The target is a bacterial protein of the TIGR02647 family. Its binding site is a mostly helical, leucine-rich surface, bordered by loops near both ends of the chain.

Target sequence: MAFNADLVAELEILLLFNLDNGQEGLKIHHDAASSAVAAAGRLHDKGLITLPDGGYLTRLGHEAAEHAQSLKTILTTGKAL

The starting design is an 88-residue minibinder that meets this surface with helices 1 and 4.

Starting sequence: MKKKWSEEIIKQVFKSLFGLFKIMFGGVDEEDVEKAIKKALKSKSAEELIKLFKKFAKKYAGDEDDEDFKGFIELAESVFKELEKKAA

Predicted complex (target, then binder):
Amino acid sequence: MAFNADLVAELEILLLFNLDNGQEGLKIHHDAASSAVAAAGRLHDKGLITLPDGGYLTRLGHEAAEHAQSLKTILTTGKAL
Amino acid sequence: MKKKWSEEIIKQVFKSLFGLFKIMFGGVDEEDVEKAIKKALKSKSAEELIKLFKKFAKKYAGDEDDEDFKGFIELAESVFKELEKKAA
Repeated sequence: MAFNADLVAELEILLLFNLDNGQEGLKIHHDAASSAVAAAGRLHDKGLITLPDGGYLTRLGHEAAEHAQSLKTILTTGKAL
Repeated sequence: MKKKWSEEIIKQVFKSLFGLFKIMFGGVDEEDVEKAIKKALKSKSAEELIKLFKKFAKKYAGDEDDEDFKGFIELAESVFKELEKKAA
């Protein structure tokens, strides 16, 4: 099933954050795939991460990441969170 | 899925999809989400779930040709089709 590449890239970045330890930050290096660099910028523009290249999840970003994780879990295991 | 999907799974999927939609596109009325969930619980096919989600999402989309809107609809379609596959 083909997803929109921009949305998928954003969700993949959200899923990289450690939801169990909110003090772990994330940094997308400038030499990463251009789609990942652009997706991080869009997440920051949406107010979901604290820096244009990562940082920490905002409160809204944490909600979005939890929703993304819930969908991933359901689709891969068949169990609700 | 190794088990038939349940009302709890349908509720969580809709809440997660609408939660993501609200965060990424903004402006979603929680009462509309609850109504959509109630209708979704009566649905018997992925096609019915997809129709319901599209109808709801169009109400909040500013531009149906927007690539992010299209991508979100494609995400929802693949989620509902996968649930139907696992339930069959």

All structures and outcomes here come from calculation, not from measurement. Each variant is built from, and compared with, the best design so far, called the reference.

## Variant 1

What happens when helix 1 receives Q12Y and L20V?

Prediction: The variant scores far below the reference and is dropped. Binder Gln12 had hydrogen-bonded to target Ser70 and the Leu81 backbone, while binder Leu20 lay against target Leu11, Ala64 and His67. The variant cannot be placed reliably, and either replacement could be responsible.

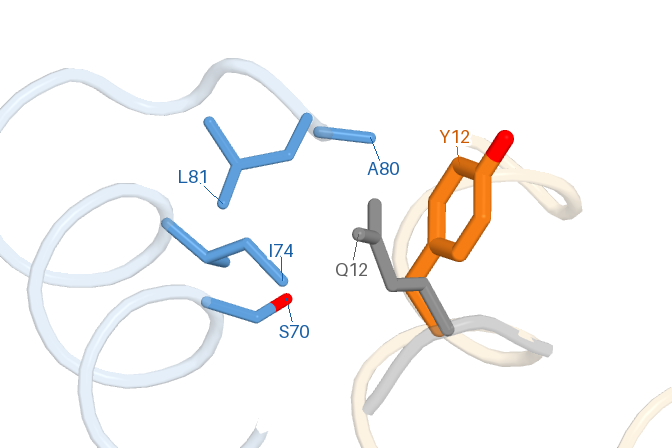
Q12Y overlaid on the earlier pose, with the old side chain gray, the new one orange, and target Ser70, Ile74, Ala80 and Leu81 blue. Each close-up shows one of several predicted models, with close polar atoms joined by dashes; some don't hold up in repeat predictions, and the text doesn't count them.

## Variant 2

How does Q12Y fare alongside L17F?

Prediction: The calculation strongly disfavors the pair, so the starting design stays. Binder Leu17 had touched target Leu71, but again no dependable arrangement emerges. Suspicion falls on the bulky tyrosine common to both variants, although it is not tested alone.

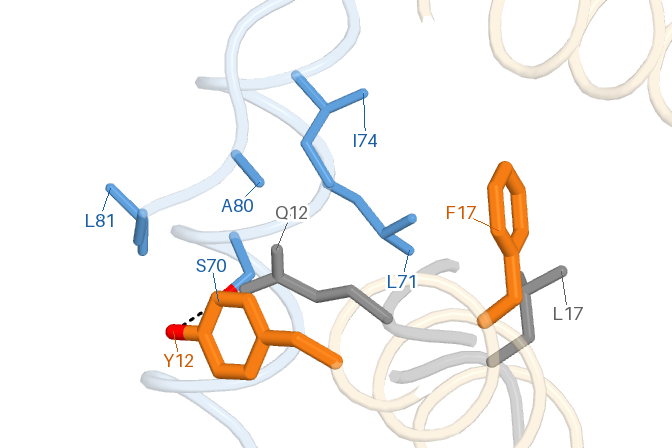
Q12Y and L17F near target Ser70, Leu71 and Ile74.

## Variant 3

What about two acidic replacements, Q12E and, in helix 4, G71D?

Prediction: Predicted affinity is about unchanged, and the reference stands. Binder Glu12 keeps only the contact with target Ala80, while binder Asp71 gains a hydrogen bond to target Asn4. Loss and gain may cancel.

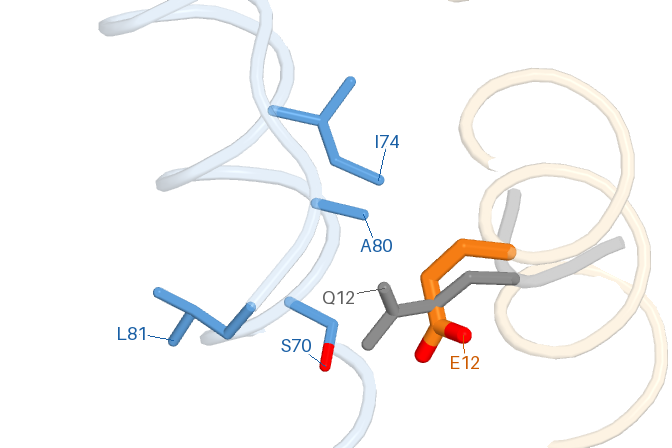
Q12E beside target Ser70, Ala80 and Leu81.

## Variant 4

What do S16N in helix 1 and F72W in helix 4 do?

Prediction: Predicted affinity rises, and both are carried forward. Binder Asn16 hydrogen-bonds to target His67, whereas the serine bonded to target Ser70. Binder Trp72 keeps the contact with target Leu7, and binder Leu20 and Met24 newly reach target Ala68 and Leu14, respectively. This suggests a snugger fit, which either replacement could produce.

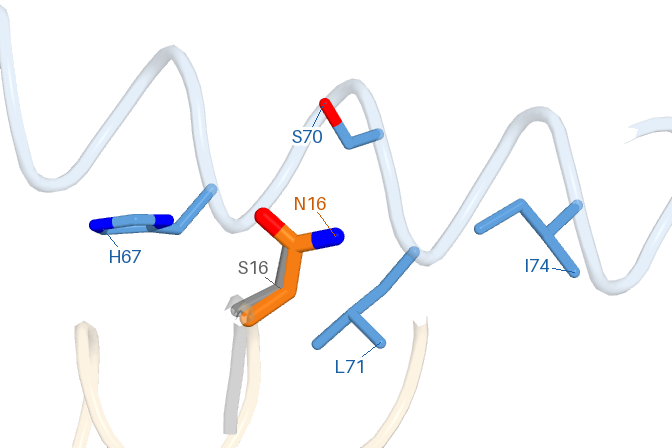
S16N with target His67, Ser70 and Leu71.

## Variant 5

How are M24R in helix 1 and E82L in helix 4 received?

Prediction: Together they are predicted to be very harmful, and neither is kept. Binder Met24 had nestled among target Leu7, Glu10, Leu11 and Leu14; arginine leaves them and lies beside target Lys46. Binder position 82 still touches target Leu75, so lost nonpolar contact and repulsion between positive charges are the likelier causes.

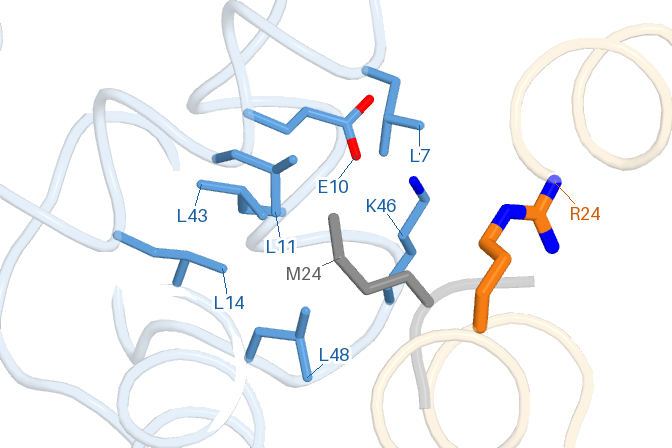
M24R among target Leu7, Leu11, Leu14 and Lys46.

## Variant 6

What if N16S restores the serine while M24F adds a ring?

Prediction: The variant scores about level and is not adopted. Binder Ser16 lacks the hydrogen bond to target His67. Binder Phe24 retains methionine's partners and adds target Lys46 and Leu48, while binder Glu74 bonds to the backbone of target Asn4. These gains may offset the loss.

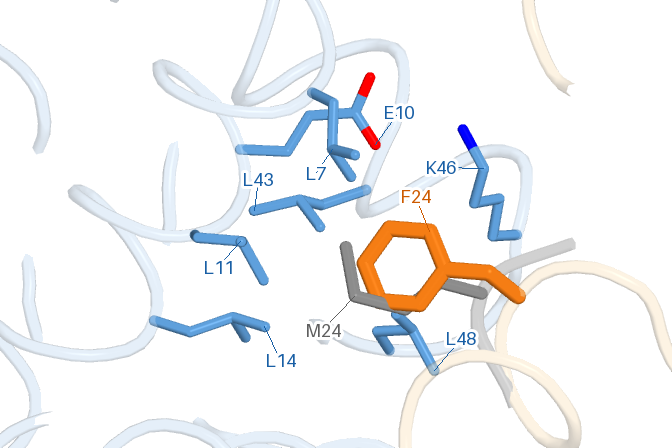
M24F among target Leu11, Leu14, Lys46 and Leu48.

## Variant 7

What does L20E do by itself?

Prediction: Predicted affinity falls steeply, so leucine stays. Binder Leu20 had fitted between target Leu11, Ala64, His67 and Ala68, and the variant finds no convincing placement. Burying a carboxylate in this largely nonpolar patch probably strips away its water without compensation.

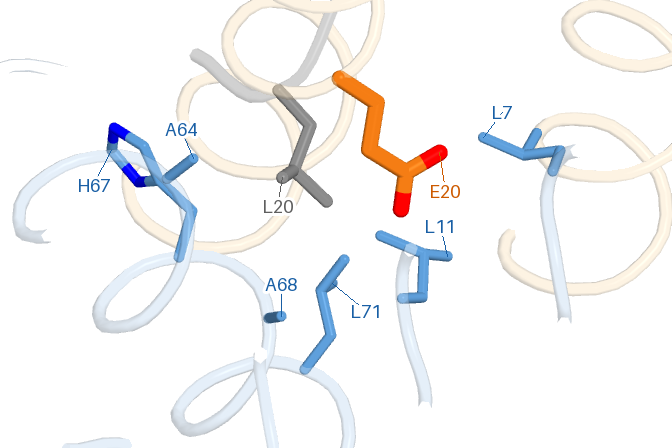
L20E overlaid on the earlier pose, with target Leu11, Ala64, His67 and Ala68.

## Variant 8

How does M24F perform with Q12L?

Prediction: The pair is predicted to be harmless but no real improvement, leaving the reference in place. Binder Leu12 touches target Ala80, which the reference's glutamine only brushes. Binder Phe24 keeps methionine's contacts and adds target Lys46, again suggesting room for a ring.

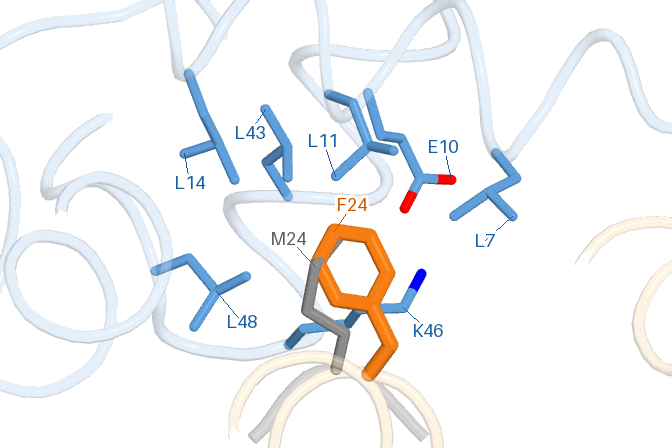
M24F with target Leu7, Glu10, Leu11, Leu14 and Lys46.

## Variant 9

What follows from I9A in helix 1 with G71I in helix 4?

Prediction: The variant is inferior by the score and is set aside. Binder Ala9 loses isoleucine's faint contacts, while binder Ile71 meets target Phe3, Asn4 and Leu7. The binder shifts, its Leu75 leaving target Leu7 and its Lys86 leaving target Leu75. Bulk in place of glycine may displace helix 4.

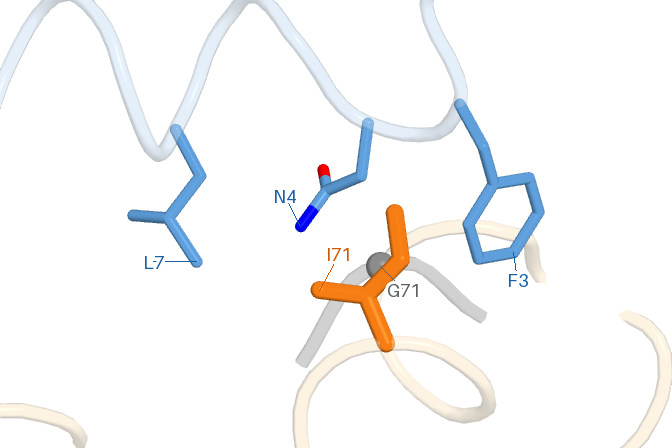
G71I beside target Phe3, Asn4 and Leu7.

## Variant 10

What comes of pairing L17F with K86V, near the end of helix 4?

Prediction: The calculation favors this variant, which becomes the reference. Binder Phe17 rests on target Leu71, which leucine hardly reached. Binder Val86 gives up lysine's hydrogen bond to the backbone of target Leu75 but touches both that residue and target Gly78. Binder Ile9 also settles against target Ala80. Added nonpolar contact plausibly outweighs the lost bond.

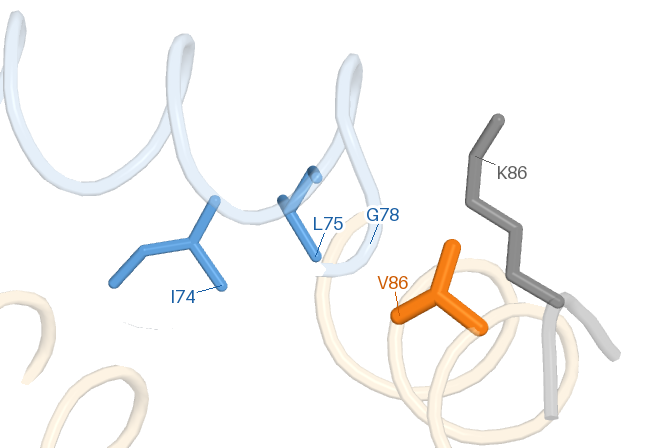
K86V near target Ile74, Leu75 and Gly78.

## Variant 11

What if L20A and I23F redistribute bulk along helix 1?

Prediction: The result scores far below the reference and is discarded. Binder Ile23 had covered target Leu60, Glu63 and Ala64, next to the patch filled by binder Leu20. Alanine may leave a cavity, or the ring may crowd its neighbors; without a trustworthy complex, contacts cannot decide.

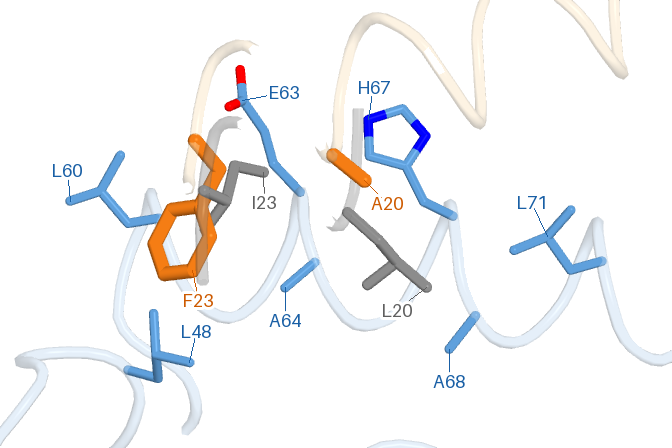
I23F and L20A with target Leu60, Glu63, Ala64 and His67.

## Variant 12

How do the nonpolar replacements I9F and M24L fare?

Prediction: Computed affinity falls sharply, and neither is retained. Binder Phe9 spreads over target Ile74, Gly78, Lys79 and Ala80. Binder Leu24, however, loses methionine's partners, making only a hydrogen bond from its backbone to target Lys46. Since phenylalanine was tolerated there, shape may matter as well as hydrophobicity.

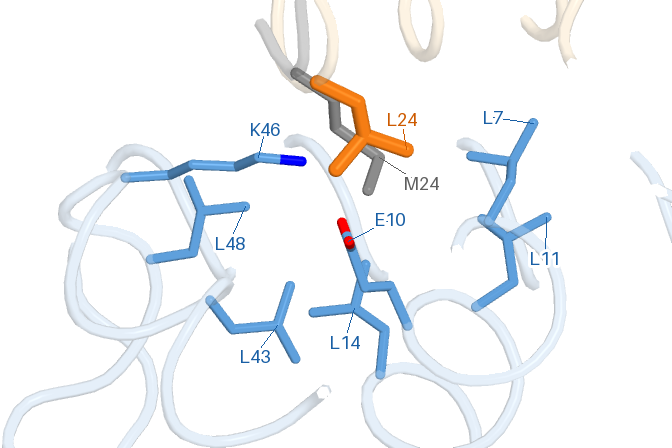
M24L among target Leu7, Leu11, Leu14 and Lys46.

## Variant 13

What is the effect of the reversal F17L alone?

Prediction: It is predicted to be harmful, so phenylalanine remains. Binder Leu17 only grazes target Leu71, binder Val13 loses that same partner, and binder Val86 parts from target Leu75. This isolates a benefit of the ring, probably from its longer reach.

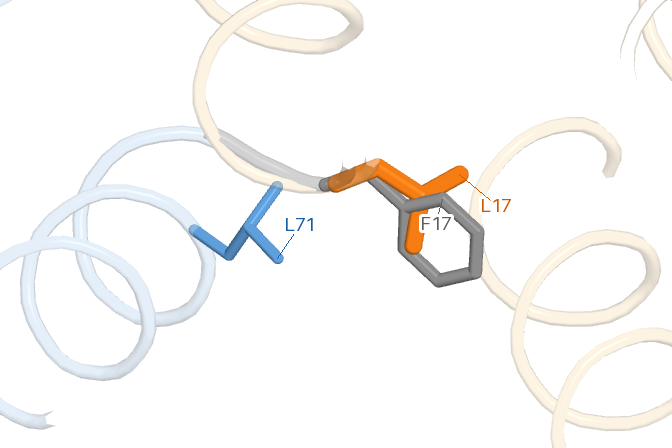
F17L beside target Leu71.

## Variant 14

Where do I9W and Q12L leave the design?

Prediction: It scores below the reference, which is retained. Binder Trp9 touches target Ile74 and Gly78 instead of Ala80. Binder Leu12 loses glutamine's contacts with target Ala80 and Leu81, including a hydrogen bond that its side chain cannot make. A looser hold on the target's tail may explain the decline.

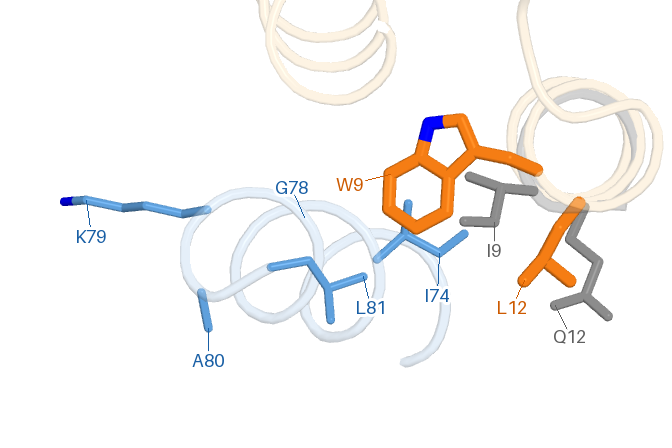
I9W and Q12L near target Ile74, Gly78, Ala80 and Leu81.

## Variant 15

What does L75R do in helix 4?

Prediction: The replacement is heavily disfavored by the calculation and is dropped. Binder Leu75 had lain against target Leu7 and Leu11; with arginine, the binder's position becomes uncertain. Those leucines presumably offer nothing to stabilize a charge.

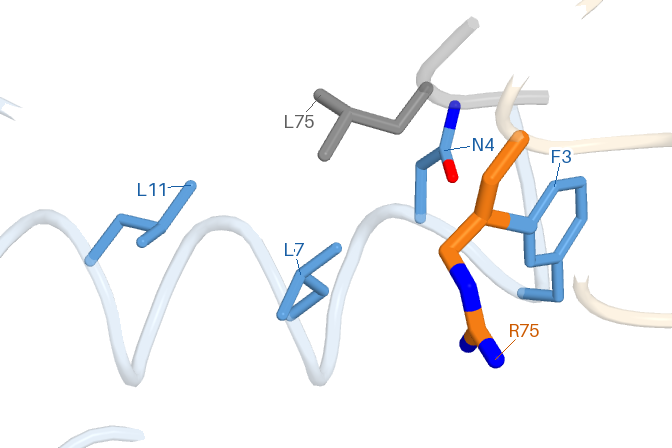
L75R with target Phe3, Asn4, Leu7 and Leu11.

## Variant 16

And K70I, in the same helix?

Prediction: The variant is superior by the score and takes over as the reference. Binder Lys70 had only skimmed target Asn4, isoleucine makes no lasting target contact, and binder Val79 loses touch with target Leu75. The contacts do not explain this gain.

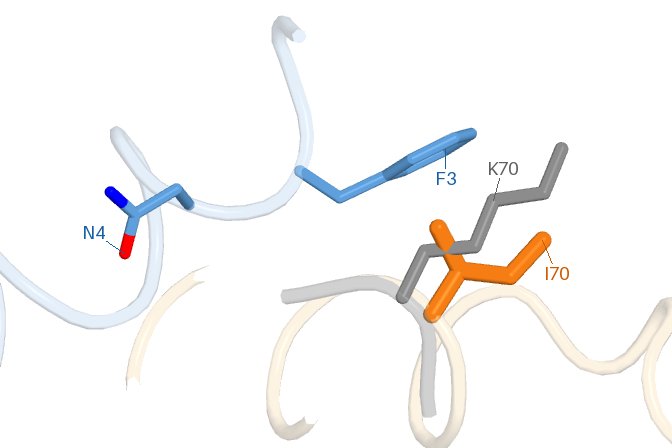
K70I near target Phe3 and Asn4.

## Variant 17

How does helix 4 respond to G71A and L83I?

Prediction: Predicted affinity falls a long way, and both are left behind. Binder Ala71, like glycine, merely brushes target Asn4 and Leu7. Binder Ile83 loses leucine's marginal contact with target Leu75, from which binder Val86 also separates. These small changes do not readily account for so large a drop.

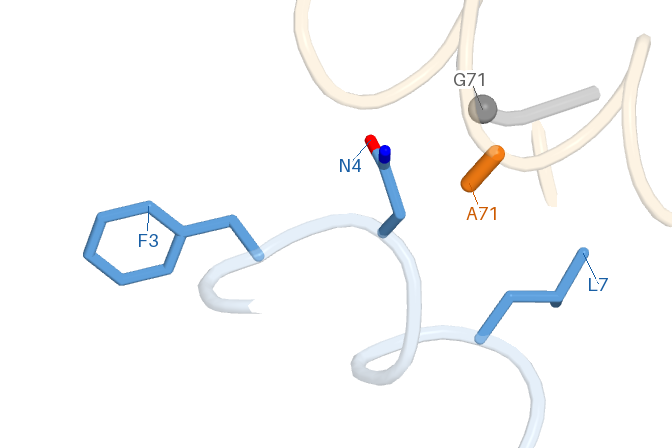
G71A beside target Phe3, Asn4 and Leu7.

## Variant 18

What results from G19L in helix 1 with L75N in helix 4?

Prediction: The variant is far inferior by the score and is not kept. Binder Gly19 had lightly touched target His67, and binder Leu75 had covered target Leu7 and Leu11. No reliable complex is found. A polar residue facing those leucines may be costly, as with arginine, though the bulk of binder Leu19 could contribute.

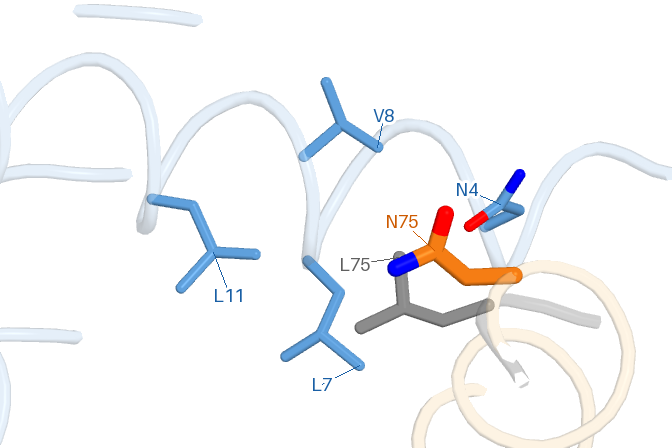
L75N overlaid on the earlier pose, with target Leu7, Val8 and Leu11.

## Variant 19

What about A36N in helix 2 and E67N in helix 4?

Prediction: The pair is predicted to be helpful, and both are kept. Binder position 36 has no stable target contact before or after. Binder Asn67 meets target Phe3, where glutamate had no regular partner, and binder Glu74 gains a hydrogen bond to that phenylalanine's backbone. These contacts may underlie the gain, but neither replacement is isolated.

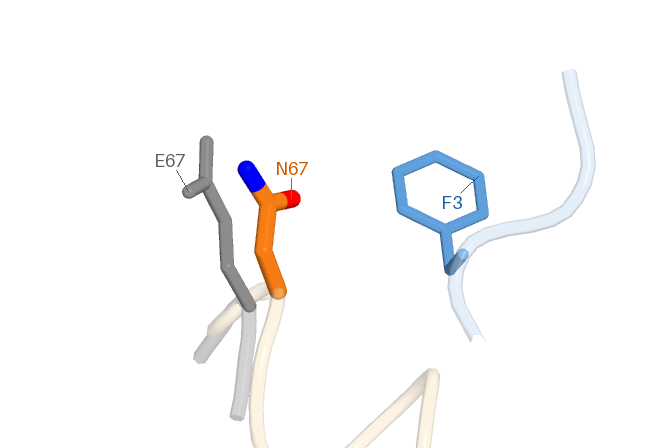
E67N beside target Phe3.

## What the target wants

Variant 19 is the overall best and scores far above the starting design. It carries S16N, L17F, A36N, E67N, K70I, F72W and K86V.

Final sequence: MKKKWSEEIIKQVFKNFFGLFKIMFGGVDEEDVEKNIKKALKSKSAEELIKLFKKFAKKYAGDEDDNDFIGWIELAESVFKELEKVAA

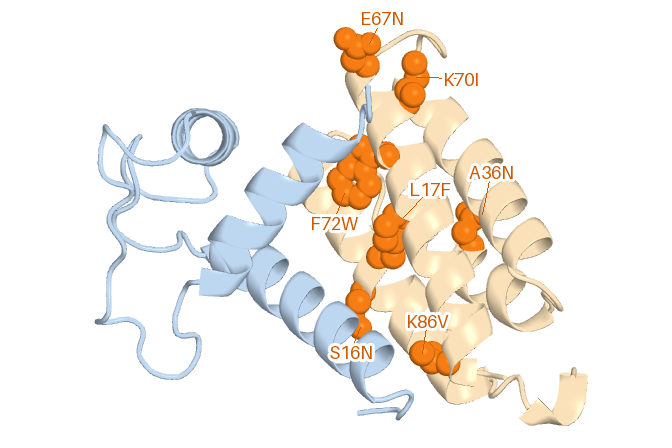
The final complex, with the target pale blue, the binder pale orange, and side chains that differ from the start as orange spheres.

The predictions favor a nonpolar center. Binder Leu20 sits between target Leu11, Ala64, His67 and Ala68, with binder Ile23 alongside, while binder Trp72 and Leu75 cover target Leu7. Binder position 17 does better with phenylalanine than leucine against target Leu71. Binder position 24 appears to need methionine or phenylalanine to engage target Leu7, Leu11 and Leu14.

Around that center, the favored design makes hydrogen bonds: binder Gln12 to the backbone of target Leu81, binder Asn16 to target His67, and binder Glu74 to the backbone of target Phe3 and Asn4. None is shown to be essential alone.

The calculations argue most directly against charge at binder positions 20 and 75. Paired replacements also suggest avoiding, in the binder, smaller residues at 20, arginine or leucine at 24, tyrosine at 12, and alanine or aromatic residues at 9.